Side chains at the interface of a minibinder and a Lentzea Big-1 protein

A phenylalanine on a surface loop was the most distinctive residue of the site studied here, on a Big-1 domain-containing protein from Lentzea. The binder was a helical miniprotein of 92 residues. Every structure and outcome below reflects a computed view of the interface, and none was measured in a laboratory.

Target sequence: MPVLAVVATSTTASACGAFCTGTALEARPASGTPLTLEAVLTSDGSPVAGGRVAFYTRATGPTGGEEGRLIAQATTDSSGVARHVVQRGEQALAYEGATLNGYQARFDNLDELNGVRYCSSSADGSLRG

Starting binder sequence: NNSVMEDFERAYAEGAEGIIEFMKKHLKHLSKEDGKKILALVEKFENGELTLIEVLRQAIDVLKASKGDMSQAALQYMDAVNNALKELEAQQ

In the starting model, that phenylalanine, target Phe19, lay among Phe8, Glu9 and Tyr12 of the binder's first helix and Asn83 and Glu87 of its fifth. The fifth helix also ran past target Arg106, Leu110, Arg117 and Ser120. Each round altered the working design, meaning the best design so far, and was judged against it.

The Met78→Tyr variant, modelled in complex with the target, was seemingly a far weaker binder. The methionine, on the fifth helix, had rested against target Asp108 and Leu110. With tyrosine the binder could not be placed reliably, so it was only an inference that a rigid ring fitted badly where a flexible chain had lain. Methionine stayed.

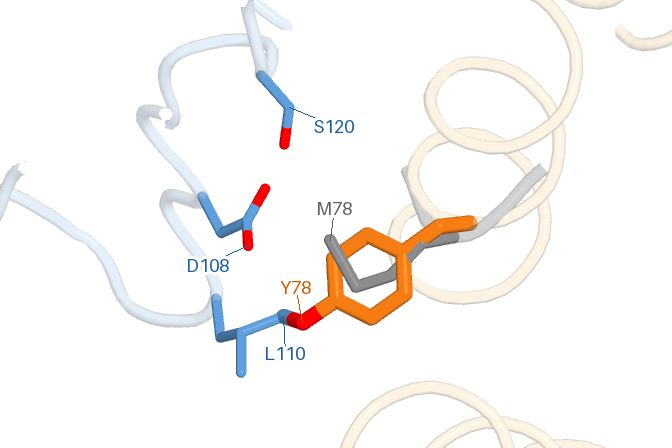
Met78→Tyr, with the old side chain in gray, the new one in orange, and target Asp108, Leu110 and Ser120 in blue. Here and below, any dashes link polar atoms that lie close in one sampled model; the text counts only contacts that most of the models share.

For Asn83→Ser, the result was a gain in predicted binding over the working design. Both side chains touched target Phe19 from the fifth helix, so the contacts alone did not explain the gain. Possibly the smaller serine left the ring more room to settle between the helices. The mutation was carried forward.

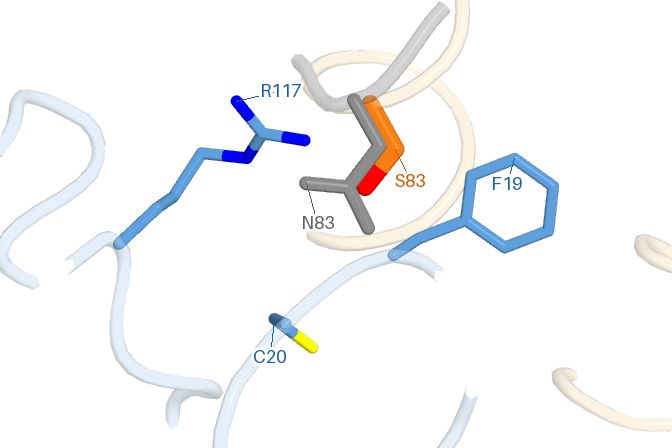
Asn83→Ser beside target Phe19, Cys20 and Arg117.

With Ala80→Gly, computed affinity stayed about level. Neither residue made lasting contact with the target from this fifth-helix position. Glycine generally destabilizes a helix, but no clear cost appeared here, and the working design kept alanine.

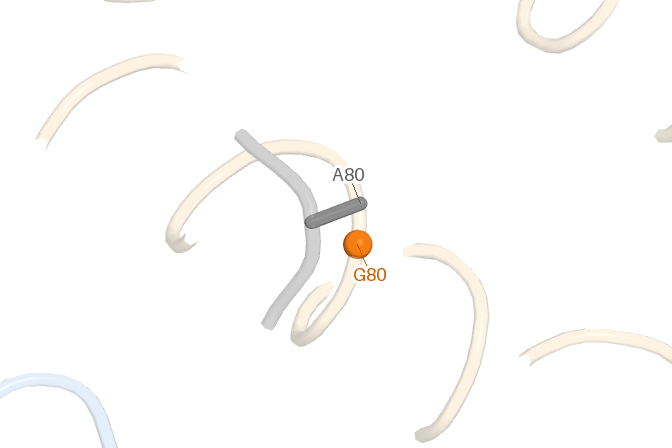
Ala80→Gly, with no target residue near enough to be drawn.

The mutation Glu9→Phe loosened the binder's modelled hold on the target. Glutamate had touched target Phe19 from the first helix, and phenylalanine kept that contact while reaching target Ala15 and Ala18 as well. The contacts gave no clear reason for the loss, a reminder that touching more of a target need not help. Glutamate was retained.

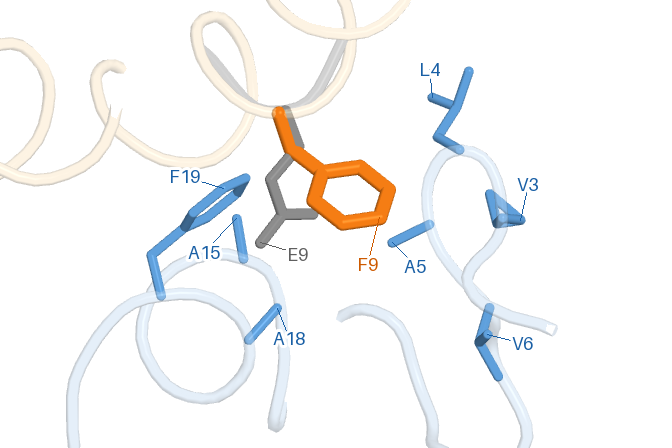
Glu9→Phe near target Ala15, Ala18 and Phe19, with the old binder laid onto the new pose.

By the model's account, Leu75→His likely diminished binding a great deal. In the working design this fifth-helix leucine lay against target Arg106 and the run of Ser120, Ser121 and Ser122. Histidine only grazed the area, and binder Asp69 lost its contact with target Gln104. Even polar residues offer carbon atoms to pack against, and leucine probably fitted them better than a flat, polar ring did. The mutation was dropped.

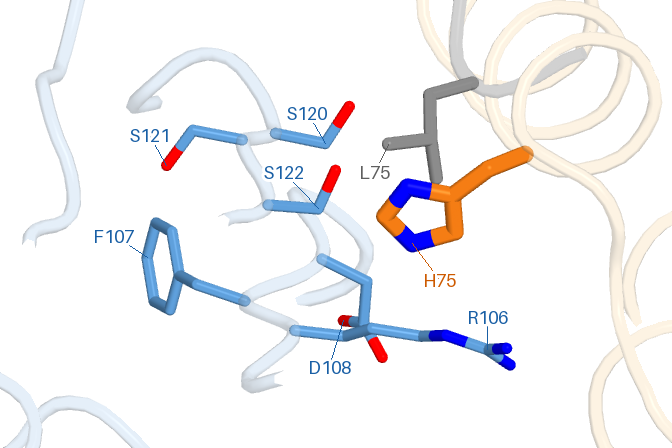
Leu75→His with target Arg106, Phe107, Asp108 and Ser120 to Ser122.

Modelled with the target, the Lys86→Phe variant appeared to be a weaker binder. The lysine, on the fifth helix, had formed a salt bridge with target Asp111 and leaned on target Arg117. Phenylalanine still met the arginine but had no charge to offer the aspartate. A new hydrogen bond from binder Ser83 to target Arg117 apparently did not make up for the missing ion pair, and lysine stayed.

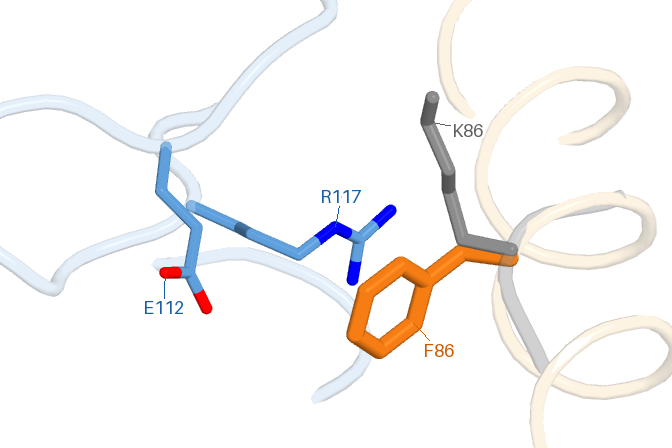
Lys86→Phe near target Glu112 and Arg117, with the old binder superimposed on the new pose.

When binding was computed for Asp69→Leu, the result was a gain over the working design. From the loop between the fourth and fifth helices, aspartate had reached only target Gln104. Leucine kept that neighbor and spread onto the target's strands at Tyr56, Arg58, Glu66, Glu67 and Gly68. A nonpolar side chain could plausibly cover the tyrosine ring and the carbon stems of the charged residues, without bringing a negative charge near the glutamates. Leu69 joined Ser83 in the working design.

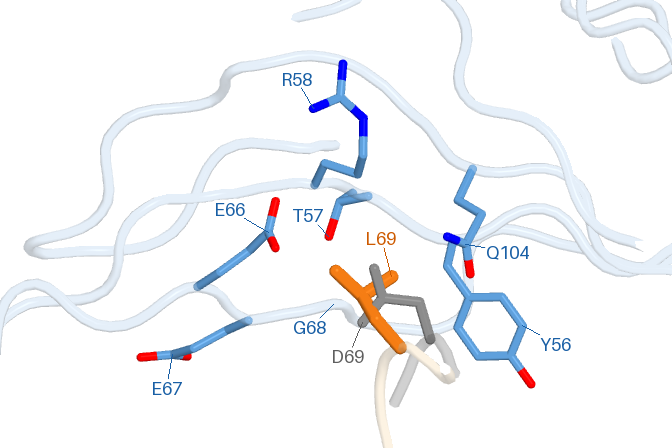
Asp69→Leu with target Tyr56, Arg58, Glu66, Glu67, Gly68 and Gln104.

For Leu69→His, predicted affinity fell. Histidine touched target Arg58 and made a hydrogen bond to target Gln104, but gave up target Tyr56 and the stretch from Glu66 to Gly68. Taken with the aspartate result, this suggested that broad nonpolar coverage was worth more here than a polar interaction. Leucine was kept.

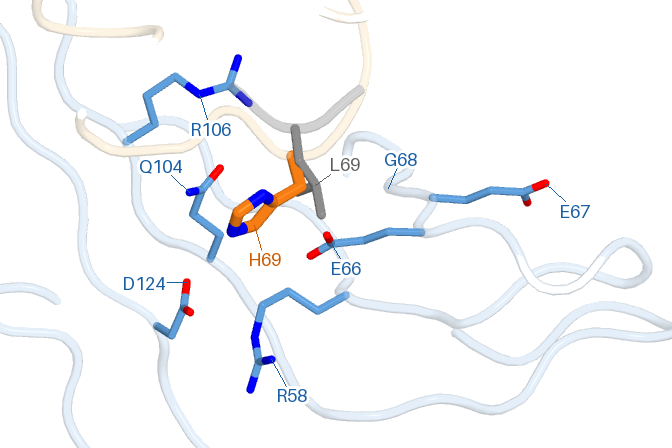
Leu69→His among target Arg58, Glu66 to Gly68, Gln104 and Arg106.

Asp79→His made the predicted hold much looser. The aspartate, in the middle of the fifth helix, had sat against target Cys119 and Ser120, hydrogen bonding to both the backbone and the side chain of the serine. Histidine lost those bonds and touched target Cys20 instead. Binder Ile60 also parted from target Leu110, and binder Leu75 from target Ser120, so the disturbance seemed to spread along the interface. Aspartate remained.

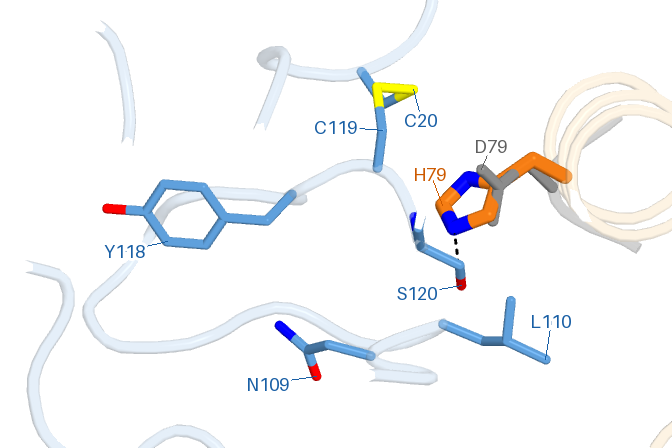
Asp79→His with target Cys20, Leu110, Cys119 and Ser120.

According to the prediction, Phe8→Ile likely reduced binding. The phenylalanine on the first helix had met target Phe19, whereas isoleucine found no steady partner. The binder shifted on the target, and its Glu87 lost a salt bridge to target Arg117. The meeting of aromatic rings may therefore have helped to seat the whole binder, and Phe8 was kept.

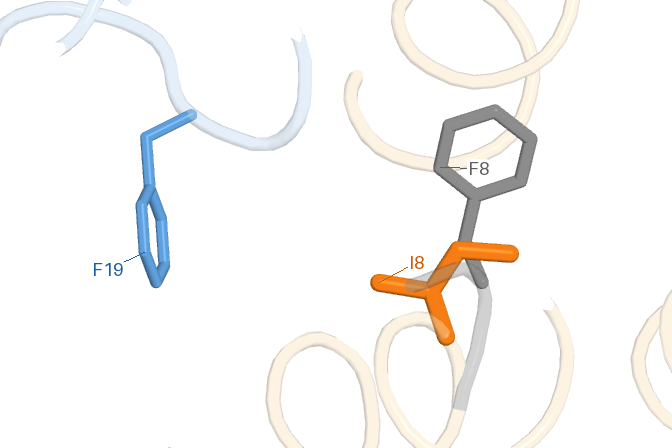
Phe8→Ile beside target Phe19.

The Leu75→Met variant came out of the modelling as a seemingly weaker binder. Methionine kept target Ser120 and Ser121 but traded Arg106 and Ser122 for Asp108. Nearby, new hydrogen bonds linked the backbone of binder Met70 to target Gln104 and Ser122, and binder Gln72 to the backbone of that serine, while binder Leu69 came away from target Tyr56. The lost packing apparently outweighed the added bonds, and the working design was unchanged.

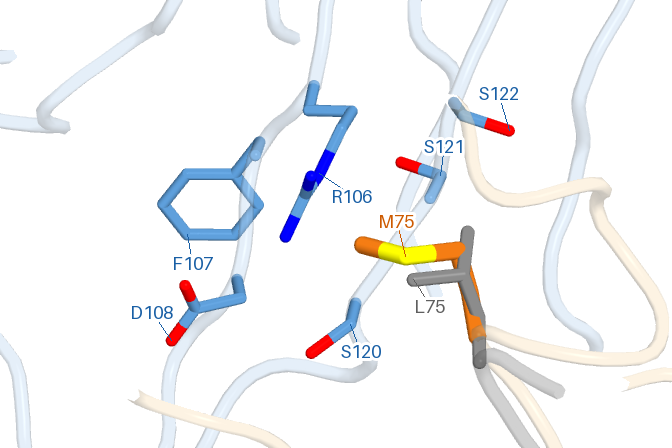
Leu75→Met with target Arg106, Asp108 and Ser120 to Ser122.

For Asn1→Trp, the result was a loss of predicted binding relative to the working design. Neither residue, at the binder's amino terminus, held any steady contact with the target. Binder Ile60 no longer touched target Leu110, but the contacts did not explain how a terminal mutation could cause that. Asparagine stayed.

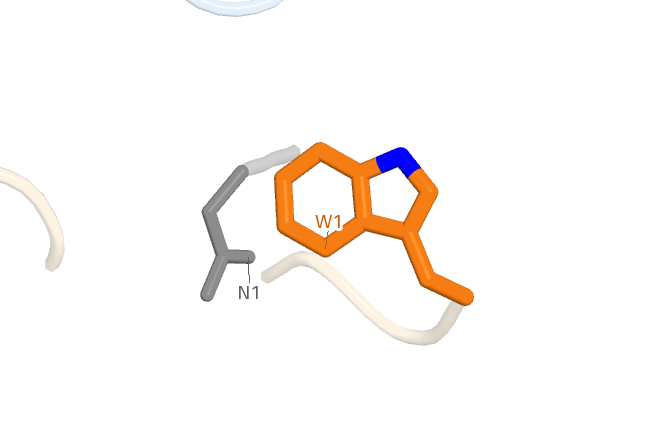
Asn1→Trp, with the old binder laid onto the new pose and no target residue close enough to draw.

With Phe8→Leu, expected affinity fell sharply. Leucine still touched target Phe19, and binder Met5 now did too, but binder Glu87 lost both its contact with that ring and its salt bridge to target Arg117. As with isoleucine, a nonpolar side chain alone seemed insufficient to preserve the arrangement around the ring. The mutation was discarded.

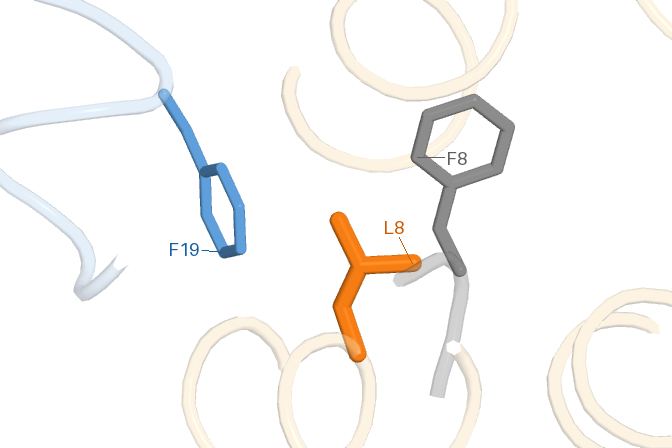
Phe8→Leu next to target Phe19.

The effect of Asp79→Trp on the modelled hold was a severe loosening. No dependable arrangement of the complex emerged, leaving no new contacts to read. Tryptophan presumably could neither fit the space nor accept the hydrogen bonds that aspartate had shared with target Ser120. It was not adopted.

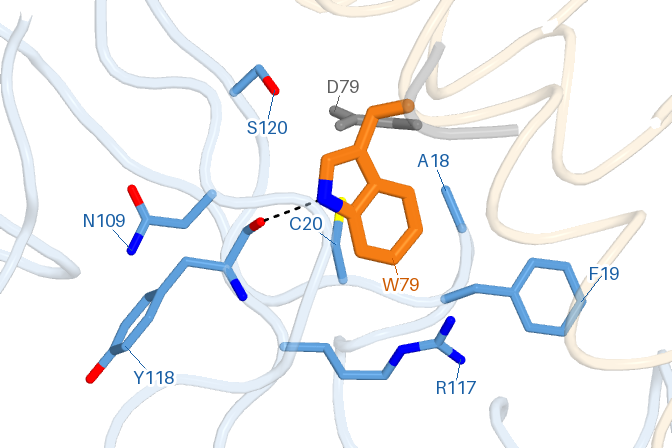
Asp79→Trp with target Phe19, Cys20, Arg117, Tyr118 and Ser120.

From what the model indicated, Asp79→Glu likely weakened binding by a wide margin. Glutamate preserved the charge and the hydrogen bonds to target Ser120, yet its packing moved from target Cys119 and Ser120 to Cys20. Binder Ile60 lost target Leu110, and binder Lys86 no longer leaned on target Arg117. One extra methylene probably meant that the same bonds could form only at the expense of the surrounding fit. Aspartate was retained.

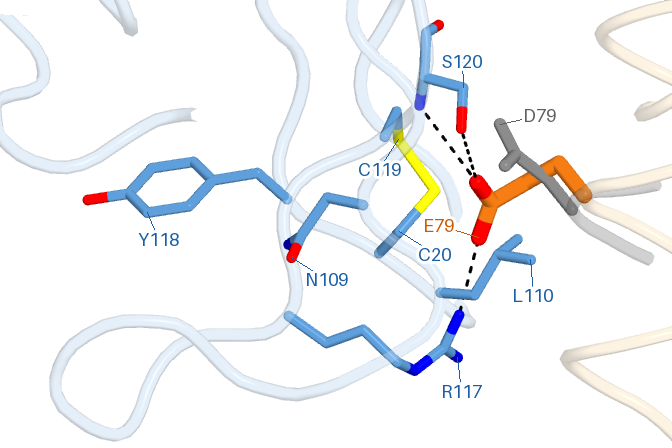
Asp79→Glu among target Cys20, Leu110, Arg117, Cys119 and Ser120.

The Ser83→Met variant looked like a weaker binder in the modelled complex. Methionine touched target Phe19, as serine had, and extended to target Cys20. Since both asparagine and methionine fared worse than serine, limited room beside the ring was a reasonable reading. Serine stayed in the working design.

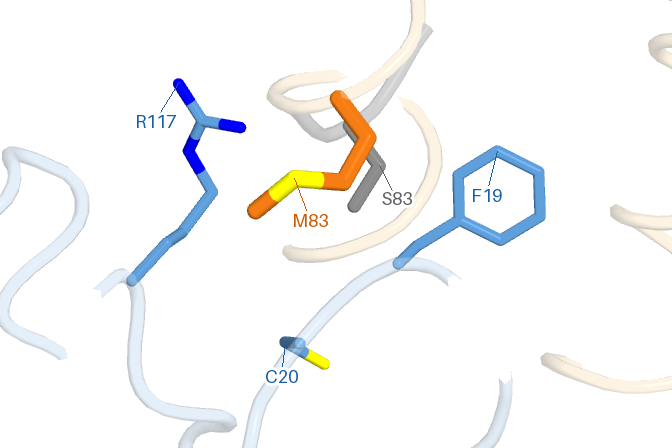
Ser83→Met beside target Phe19, Cys20 and Arg117.

Computed binding for Phe8→Ala showed a loss against the working design. Alanine remained in touch with target Phe19, but binder Glu87 lost that ring and its salt bridge to target Arg117, and binder Ile60 lost target Leu110. Every replacement of Phe8 had broken the same salt bridge, which pointed to a shared cause, although the contacts did not show why leucine cost the most. Phenylalanine was kept.

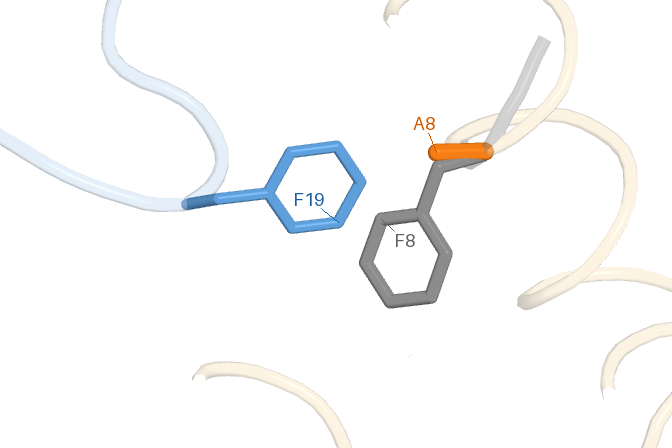
Phe8→Ala near target Phe19, with the old binder overlaid on the new pose.

For Leu75→Phe, predicted affinity dropped steeply. Phenylalanine still reached target Arg106, Ser120 and Ser122, but it missed Ser121, and binder Leu69 again lost target Tyr56. Both rings tried at this position did more harm than the flexible methionine, suggesting that the surface suited the compact, branched shape of leucine. The mutation was set aside.

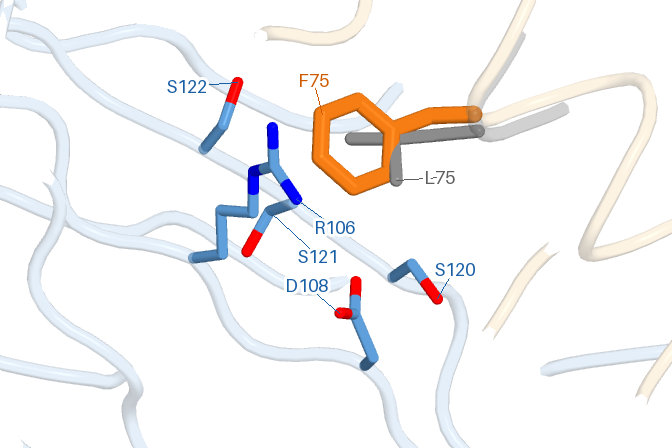
Leu75→Phe with target Arg106, Asp108 and Ser120 to Ser122.

The best design overall was Asn83→Ser + Asp69→Leu. It was predicted to bind far better than the starting design, and its interface was modelled with confidence.

Final binder sequence: NNSVMEDFERAYAEGAEGIIEFMKKHLKHLSKEDGKKILALVEKFENGELTLIEVLRQAIDVLKASKGLMSQAALQYMDAVNSALKELEAQQ

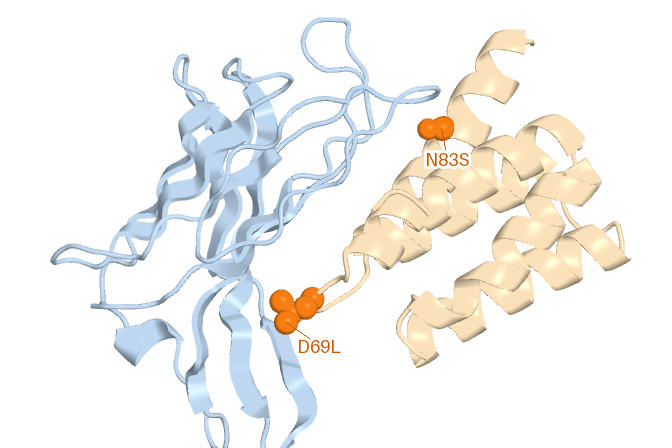
The whole final complex, with the target in pale blue, the binder in pale orange, and the side chains from Asn83→Ser + Asp69→Leu as orange spheres.

Taken together, the predictions favored a binder that surrounded target Phe19 without crowding it. That meant phenylalanine at binder position 8 and a small serine at 83, with Glu9, Tyr12 and Glu87 completing the enclosure. Along the fifth helix they favored leucine at 75 against target Arg106 and the serine run, a flexible methionine at 78 against target Asp108 and Leu110, and the short carboxylate of aspartate at 79 to hydrogen bond with target Ser120. Binder Lys86 and Glu87 supplied opposite charges for target Asp111 and Arg117, and a nonpolar leucine at loop position 69 extended the interface over the strands around target Tyr56.

The predictions disfavored rings at binder positions 75, 78 and 79, where the losses were large, and even the modest lengthening of Asp79 to glutamate. They also went against aliphatic residues at 8, phenylalanine at 9 or 86, methionine at 75, larger side chains at 83, and the polar residues tried at 69. Several variants gained contacts or hydrogen bonds and were still predicted to bind less well, so the favored side chains seemed to be those that fitted their own patch of the target while leaving their neighbors' contacts intact.